Student: The target is a bacterial DUF4178 domain-containing protein: MIGFKLNELMTGTHRLSDDPEGGERPLTFALTWGNSSLLQWANPFSDRFLWNEARGWITVDGLVEKADCKGSLHLLYFSGRKIRYDLVFNDEQGRAYRYVGEKRNIWPWNLHRTHVTCYGTVTELETGKVISESIVYFPWRQGLTFLFSFRFTMGNLFQYT

The starting minibinder is: SEEEVLEEAKQFARIVFSSLRKNGYLGENEGDPDKFVEYYYKRGDLNEAILILIIAYLSHLFR

A model of the two together, with the target as the first chain:
């Protein structure tokens, strides 16, 4: 069964809800994402239609540095004109957090803007409390590196142990 | 096996070409997905063929 994967970095800033005087702080994530089955990925009747598994790391300055993260990237072009990132990670104390980010208002004529900007929140999973709000960007210099990171795959995308 | 990979790539190409025809980007008899894949496969460029197919598939799904 053939699939694909790509490498993507998004970087920008966030504000901590509990530290208003701290200002904007760095937020960066780097992911490998893709789908292990091209046929399921392209099938509109599949539960995996345009859905991608994602793994990598996330830095949320003031909370975590290069924490392992995993989750998904969903190309919701038809249902919402958006791309949704949904990532989970833990802090050093083992508390779980969820980053949800969206590239929004995606149309054929604005792809150069909408694919480069992602609006997100970090929420603590146990409490539901919003920890921060963020905006991250696709670095312009990454463009060719991103394209050349493309690989078709055979078998699993990640090591699951 | 190589044969299973090639056949699966052709199945994906057939999906992409069918979608392009349905949306008016290709004529009904224009292009051959199996030959497209075979051309790139024989050159050792299957990775590039799959990337092109993904780009084409996503690009026209908007409109």
């Amino acid at each position: 069964m053939i699939g694909f994967k790509l490498n993507e970095l998004m970087t920008g800033t966030h504000r901590l809800s509990d530290d208003p005087e701290g200002g904007e702080r760095p937020l960066t994530f780097a992911l490998t994402w893709g789908n292990s089955s091209l046929l399921q990925w392209a099938n509109p009747f599949s539960d995996r239609f345009l859905w991608n598994e994602a793994r990598g790391w996330i830095t949320v300055d003031g909370l975590v540095e290069k924490a392992d993260c995993k989750g998904s990237l969903h190309l919701l072009y038809f249902s919402g004109r958006k791309i949704r990132y949904d990532l989970v990670f833990n802090d050093e104390q083992g508390r779980a957090y969820r980053y949800v980010g969206e590239k929004r208002n995606i149309w054929p004529w604005n792809l150069h803007r909408t694919h480069v900007t992602c609006y997100g929140t970090v929420t603590e999973l146990e409490t539901g409390k919003v920890i921060s709000e963020s905006i991250v960007y696709f670095p312009w210099r990454q463009g060719l590196t991103f394209l050349f990171s493309f690989r078709f795959t055979m078998g699993n995308l990640f090591q699951y142990t | 096996s190589e044969e299973e990979v090639l056949e699966e790539a052709k199945q994906f190409a057939r999906i992409v070409f069918s979608s392009l025809r349905k949306n008016g980007y290709l004529g009904e008899n224009e292009g051959d997905p199996d030959k497209f894949v075979e051309y790139y496969y024989k050159r050792g460029d299957l990775n590039e063929a799959i990337l092109i197919l993904i780009i084409a598939y996503l690009s026209h799904l908007f409109r």

Every structure, and every gain, loss or tie in binding, is a computational estimate rather than a measurement.

Round one is A9L/F12M/L46G/N47D. In the binder, Ala9 grazes target Ile2, Phe12 rests on target Leu38 and Ala42, and Leu46 meets target Phe152. Binder Asn47 lies against target Phe150 and Phe152 and hydrogen-bonds to their backbone. What does this do to the interaction?

Tutor: It is predicted to loosen it greatly, leaving no reliable pose. Glycine removes a hydrophobic side chain and aspartate lacks asparagine's hydrogen-bond donor, but any of the four replacements could be responsible.

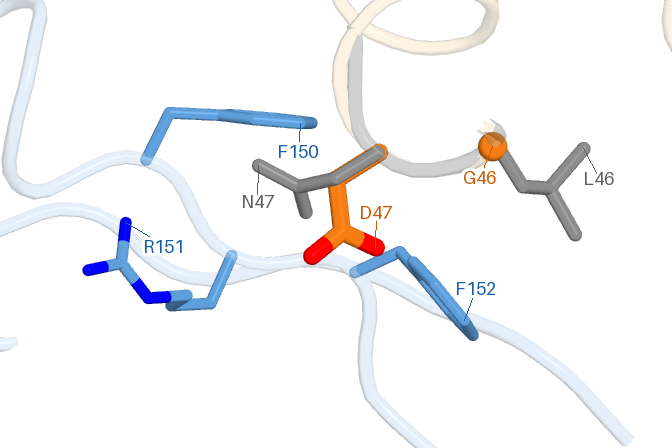
N47D and L46G overlaid on the earlier pose near target Phe150, Arg151 and Phe152, with old side chains gray, new ones orange and target residues blue. Here and below, any dashes link polar atoms that lie close in one sampled model; a bond that most other predictions lack is treated as absent in the text.

Student: Q11R/F12I/L61R/F62R changes binder Phe12 again, along with Gln11, which touches target Leu39, and Leu61, which has no steady partner. Binder Phe62 meets target Tyr77, Ile106, Pro108 and Leu111. True or false: the variant binds less tightly than the starting design.

Tutor: True, by a wide predicted margin, and its placement is uncertain. Three new arginines may suit these largely nonpolar surroundings poorly.

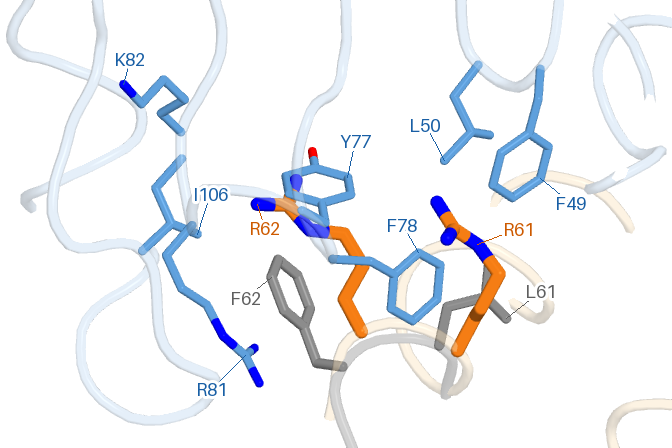
F62R and L61R overlaid on the earlier pose near target Tyr77, Arg81 and Ile106.

Student: Sort E8R/F12Y/L51I/L61I as stronger, weaker or unchanged. Besides binder positions 12 and 61, it alters Leu51, on target Phe150, and Glu8, which touches target Met1 and Ile2 and hydrogen-bonds to the latter's backbone.

Tutor: Much weaker in the prediction, with no dependable pose. Reversing the charge at position 8 might cost that bond. All three variants so far also replace binder Phe12, though never alone.

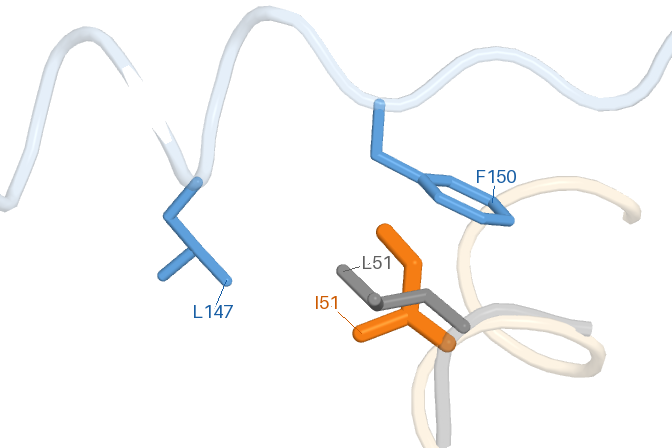
L51I overlaid on the earlier pose near target Leu147 and Phe150.

Student: Binder Val5, in the first helix, sits against target strand residues Ile2 and Met154. What does V5L do?

Tutor: It loosens the modelled interaction. Leucine keeps both partners, and binder Arg63 gains a backbone hydrogen bond to target Arg81, so the contacts don't explain the loss.

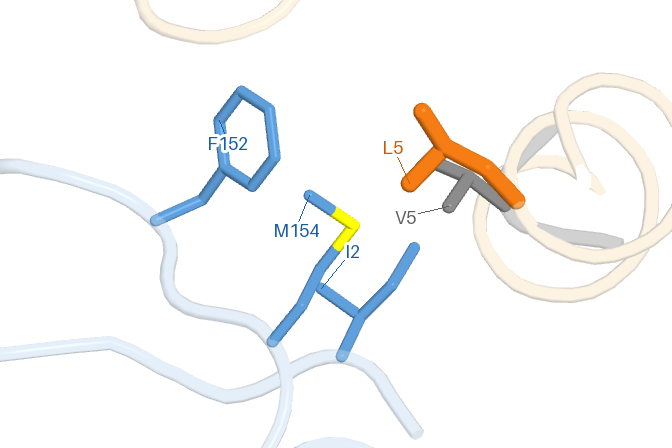
V5L beside target Ile2, Phe152 and Met154.

Student: Binder Leu46, in the third helix, leans on target Phe152. True or false: L46V weakens binding.

Tutor: True. The computed drop is large, and no trustworthy pose emerges. Valine is shorter and less comfortable in a helix, so it may fail to reach the ring or may unsettle the binder.

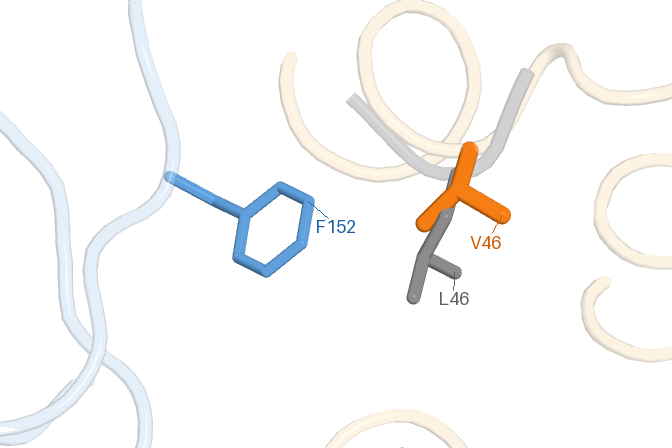
L46V overlaid on the earlier pose near target Phe152.

Student: Stronger, weaker or unchanged for V5I/E8K/L61A/R63V? Binder Val5 and Glu8 both touch target Ile2, binder Leu61 has no regular contact, and binder Arg63 brushes target Arg81, Trp107 and Pro108.

Tutor: Far weaker, the prediction says, without a settled pose. A positive charge at position 8 is again a suspect, but it has three companions.

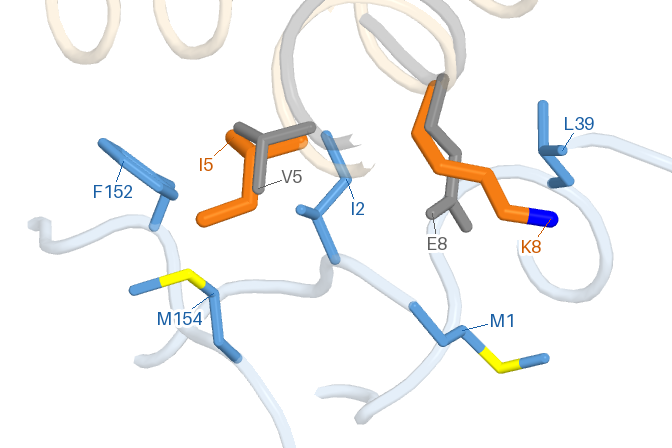
E8K and V5I overlaid on the earlier pose near target Met1, Ile2 and Met154.

Student: E8D shortens the binder glutamate lying against target Met1 and Ile2. How does the interaction respond?

Tutor: It is expected to loosen. Aspartate keeps both contacts and the hydrogen bond, and binder Phe62 gains a backbone bond to target Arg81. The contacts offer no explanation, though aspartate's poor fit in helices might.

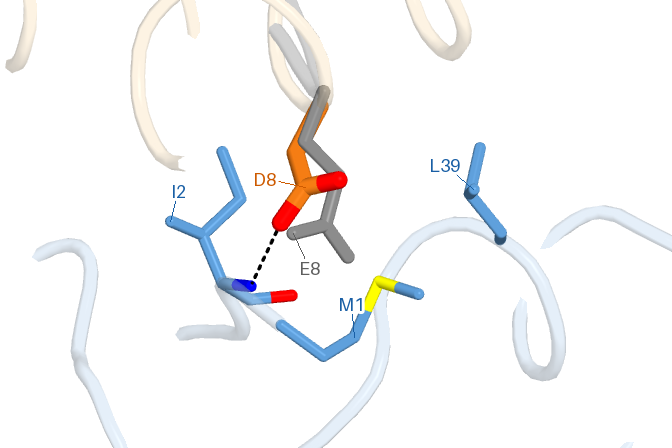
E8D beside target Met1, Ile2 and Leu39.

Student: V5A returns to the binder valine on target Ile2 and Met154. True or false: it binds less tightly.

Tutor: True, as modelled. Alanine only skims those two residues, so it is probably too small to cover them.

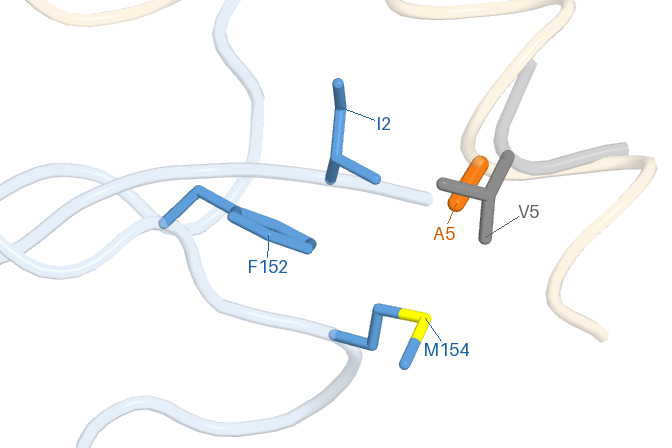
V5A beside target Ile2, Phe152 and Met154.

Student: Binder Leu58 nestles against target Trp41, Leu75 and Tyr77. Which bin for L58A: stronger, weaker or no change?

Tutor: Much weaker, by prediction. Alanine keeps only a faint touch on Trp41. Binder Tyr57 now meets that tryptophan, and binder Phe62 reaches target Leu75 and Arg81, but apparently neither makes up for leucine's hydrophobic bulk.

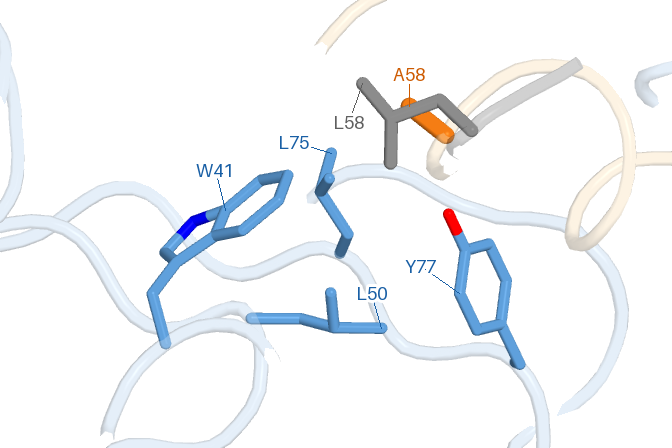
L58A among target Trp41, Leu50, Leu75 and Tyr77.

Student: Binder Ala9 hardly reaches target Ile2. What does A9Y do?

Tutor: It sharply loosens the predicted interaction, and the pose becomes unreliable. There may be no room for a large ring here.

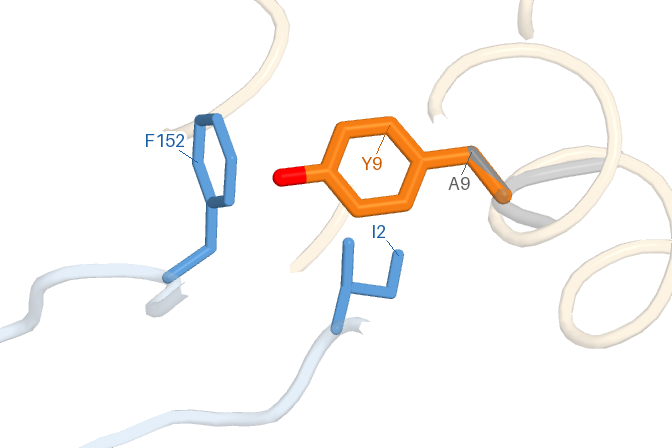
A9Y overlaid on the earlier pose near target Ile2 and Phe152.

Student: Binder Ser59, in the third helix, has no lasting target contact. True or false: S59D binds less tightly than the starting design.

Tutor: False; it is predicted to bind more tightly and becomes the current lead. Aspartate has no steady partner either, but binder Phe62 gains contact with target Leu50. The benefit may be indirect, through how the helix end sits.

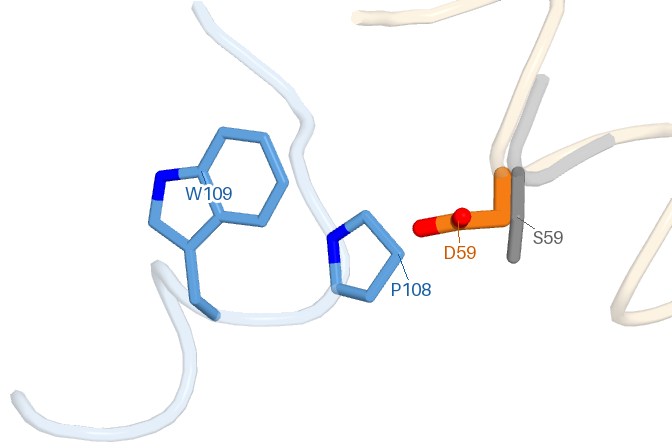
S59D with target Pro108 and Trp109.

Student: Sort V5L/E8T/I50A/L51R against the current lead. Binder Val5 touches target Ile2 and Met154, and binder Glu8 touches target Met1 and Ile2. Binder Ile50 meets target Leu38, Phe150 and Phe152, and binder Leu51 meets target Leu147 and Phe150.

Tutor: A stronger binder in the prediction, so these four join S59D in the current lead. Binder Leu5 trades target Met154 for Phe152, and binder Thr8 lies against target Ile2, Leu38 and Leu39. Binder Ala50 keeps both phenylalanines, while binder Arg51 adds target Phe148, perhaps by laying its long side chain along the ring.

Elsewhere, binder Glu4 hydrogen-bonds to the backbone of target Met1, binder Ile15 reaches target Ala42, and binder Asn47 loses its hydrogen bonds. Smaller residues at 8 and 50 may let the helices settle differently, but no replacement can take the credit alone. V5L by itself was unfavorable, so context seems to matter.

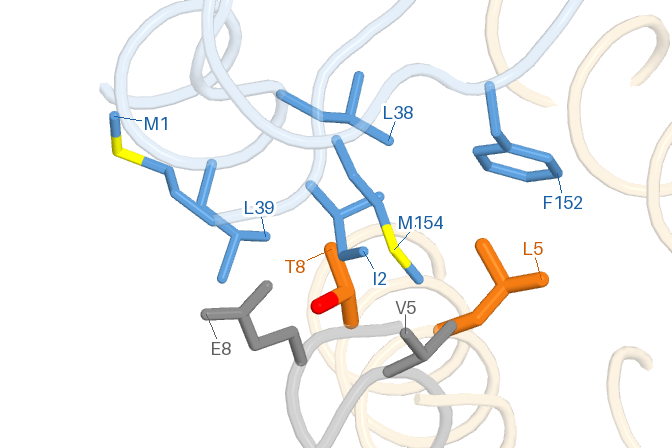
E8T and V5L among target Ile2, Leu38, Leu39 and Phe152.

Student: What does F12L/L58E/L61I/F62W do? Binder Phe12 now touches target Leu38, Trp41 and Ala42, and binder Leu58 touches target Trp41, Leu50 and Leu75. Binder Leu61 rests on target Tyr77, with a backbone hydrogen bond to target Arg81. Binder Phe62 meets target Leu50, Leu75, Leu76, Tyr77 and Arg81.

Tutor: Modelled binding loosens greatly, with no convincing pose. A charge in the greasy site at position 58 is a plausible cause, consistent with L58A, though it isn't isolated.

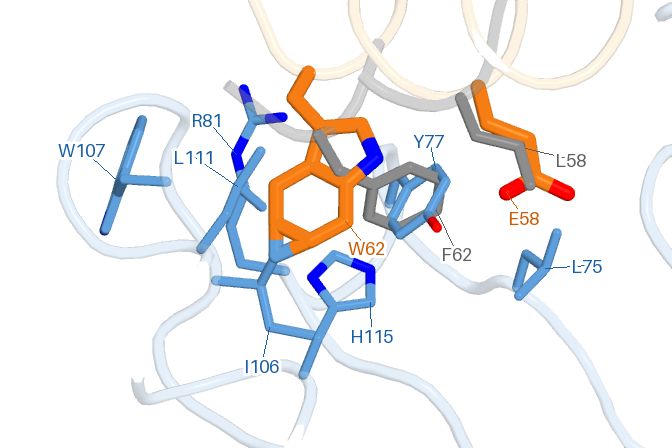
F62W and L58E near target Leu75, Tyr77 and Arg81.

Student: Take L5V/T8W/E48Q/L61F. Binder Leu5 and Thr8 share target Ile2, binder Glu48 grazes target Phe148, and binder Leu61 meets target Tyr77. True or false: it binds less tightly than the current lead.

Tutor: True, far less tightly by computation, and it finds no clear pose. Tryptophan may overcrowd the space threonine occupied, but the other replacements could contribute.

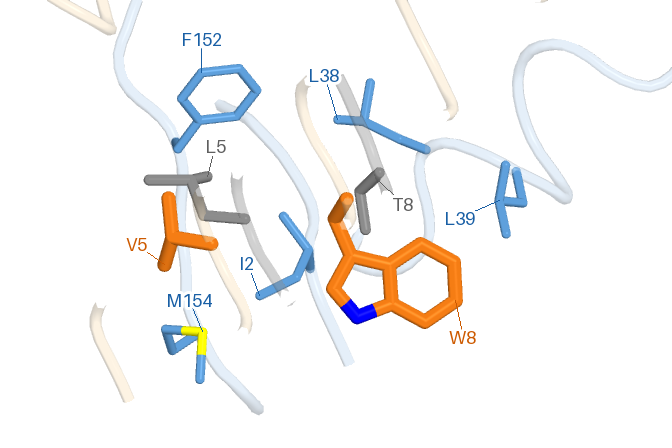
T8W and L5V near target Ile2, Leu38, Leu39 and Phe152.

Student: Binder Glu4 touches target Ile2 and hydrogen-bonds to the backbone of target Met1. Is E4T stronger, weaker or unchanged?

Tutor: Essentially unchanged in predicted binding, so the current lead keeps Glu4. Threonine still touches Ile2, while the hydrogen bond goes, as does binder Leu46's contact with target Phe152. That bond probably adds little.

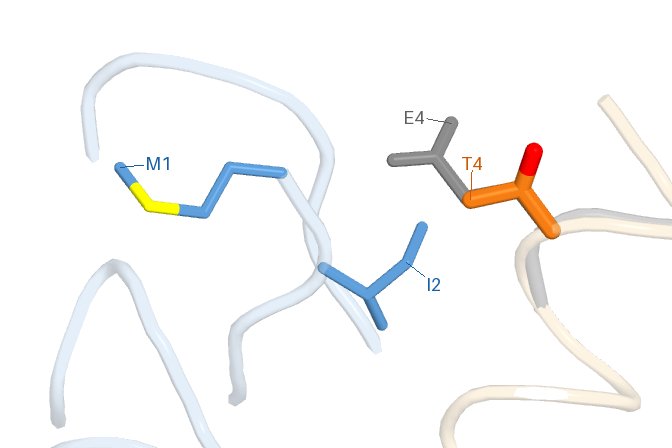
E4T beside target Met1 and Ile2.

Student: In Q11N/Y57K/L58E/F62Y, binder Gln11 starts on target Leu39, and binder Tyr57 touches target Ala42 and hydrogen-bonds to its backbone. Binder Leu58 and Phe62 share target Leu50 and Leu75. What happens to the interaction?

Tutor: It is predicted to loosen severely, with no credible pose. Two new charges and a hydroxyl face a mostly hydrophobic surface, which may be the trouble. L58E again comes with other changes, so its share is unknown.

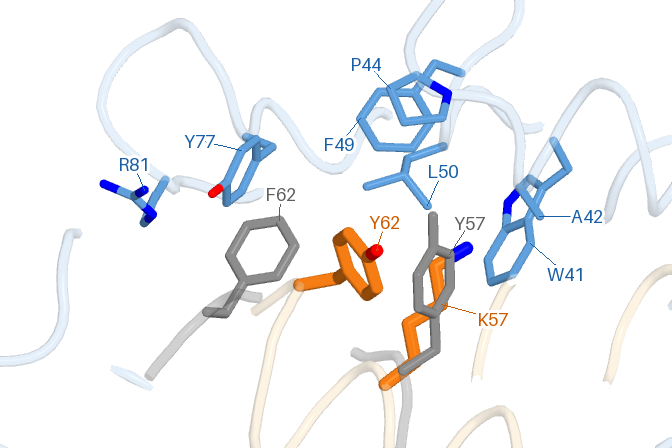
F62Y and Y57K overlaid on the earlier pose near target Ala42, Leu50 and Tyr77.

Student: Binder Thr8 sits among target Ile2, Leu38 and Leu39. True or false: T8Q weakens binding.

Tutor: True; the expected loss is large and the pose uncertain. Compact threonine may suit this nonpolar nook better than a longer polar chain. Similarly sized glutamate was accommodated earlier, but with different neighbors and contacts.

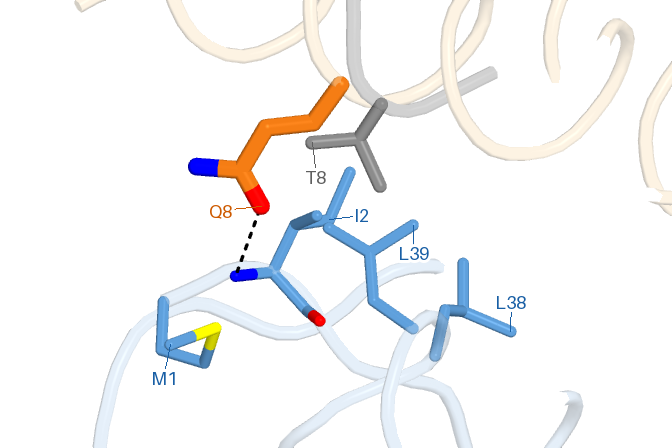
T8Q near target Met1, Ile2, Leu38 and Leu39.

Student: Binder Leu61 lies on target Tyr77, its backbone hydrogen-bonded to target Arg81. Which bin for L61Q?

Tutor: A much weaker predicted binder. Glutamine still touches Tyr77, but the backbone bonding to Arg81 shifts to binder Phe62 and Arg63, and Phe62 loses target Leu50 and Leu76. Leucine may help hold its aromatic neighbor in place.

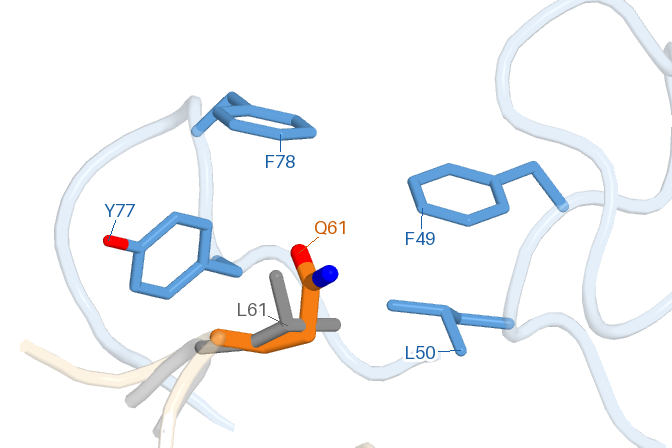
L61Q near target Phe49, Leu50, Tyr77 and Phe78.

Student: Which design comes out best overall?

Tutor: The one carrying V5L/E8T/I50A/L51R/S59D, with a confidently modelled interface and tighter predicted binding than the start: SEEELLETAKQFARIVFSSLRKNGYLGENEGDPDKFVEYYYKRGDLNEAARILIIAYLDHLFR

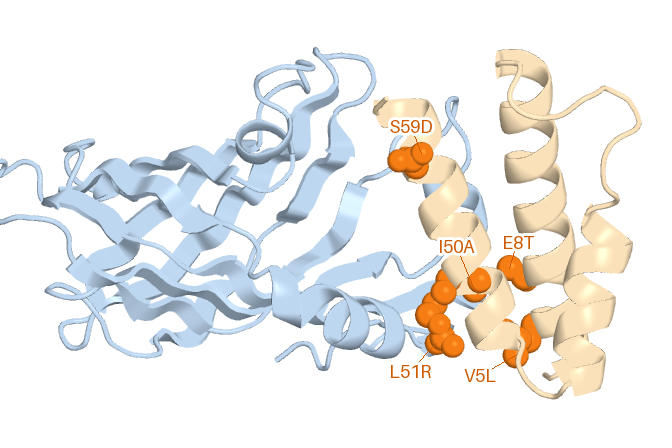
The final complex, with the target pale blue, the binder pale orange and side chains that differ from the start as orange spheres.

Student: So what does this target want from a binder?

Tutor: The predictions favor well-fitted hydrophobic contact from two helices. On the binder's third helix, the clearest preferences are for leucine at 58, against target Trp41, Leu50 and Leu75, at 61, against target Tyr77, and at 46, against target Phe152. Binder Phe12, Ile54, Tyr57 and Phe62 also carry the interface, though none is tested alone.

They favor aspartate at binder position 59 and, as a group, Leu5, compact Thr8, small Ala50 and long Arg51. Binder position 4 accepts glutamate or threonine. They disfavor shrinking the leucines at 46 and 58, a bulky ring at 9, glutamine at 8 or 61 and, less certainly, new charges at 58 or 62.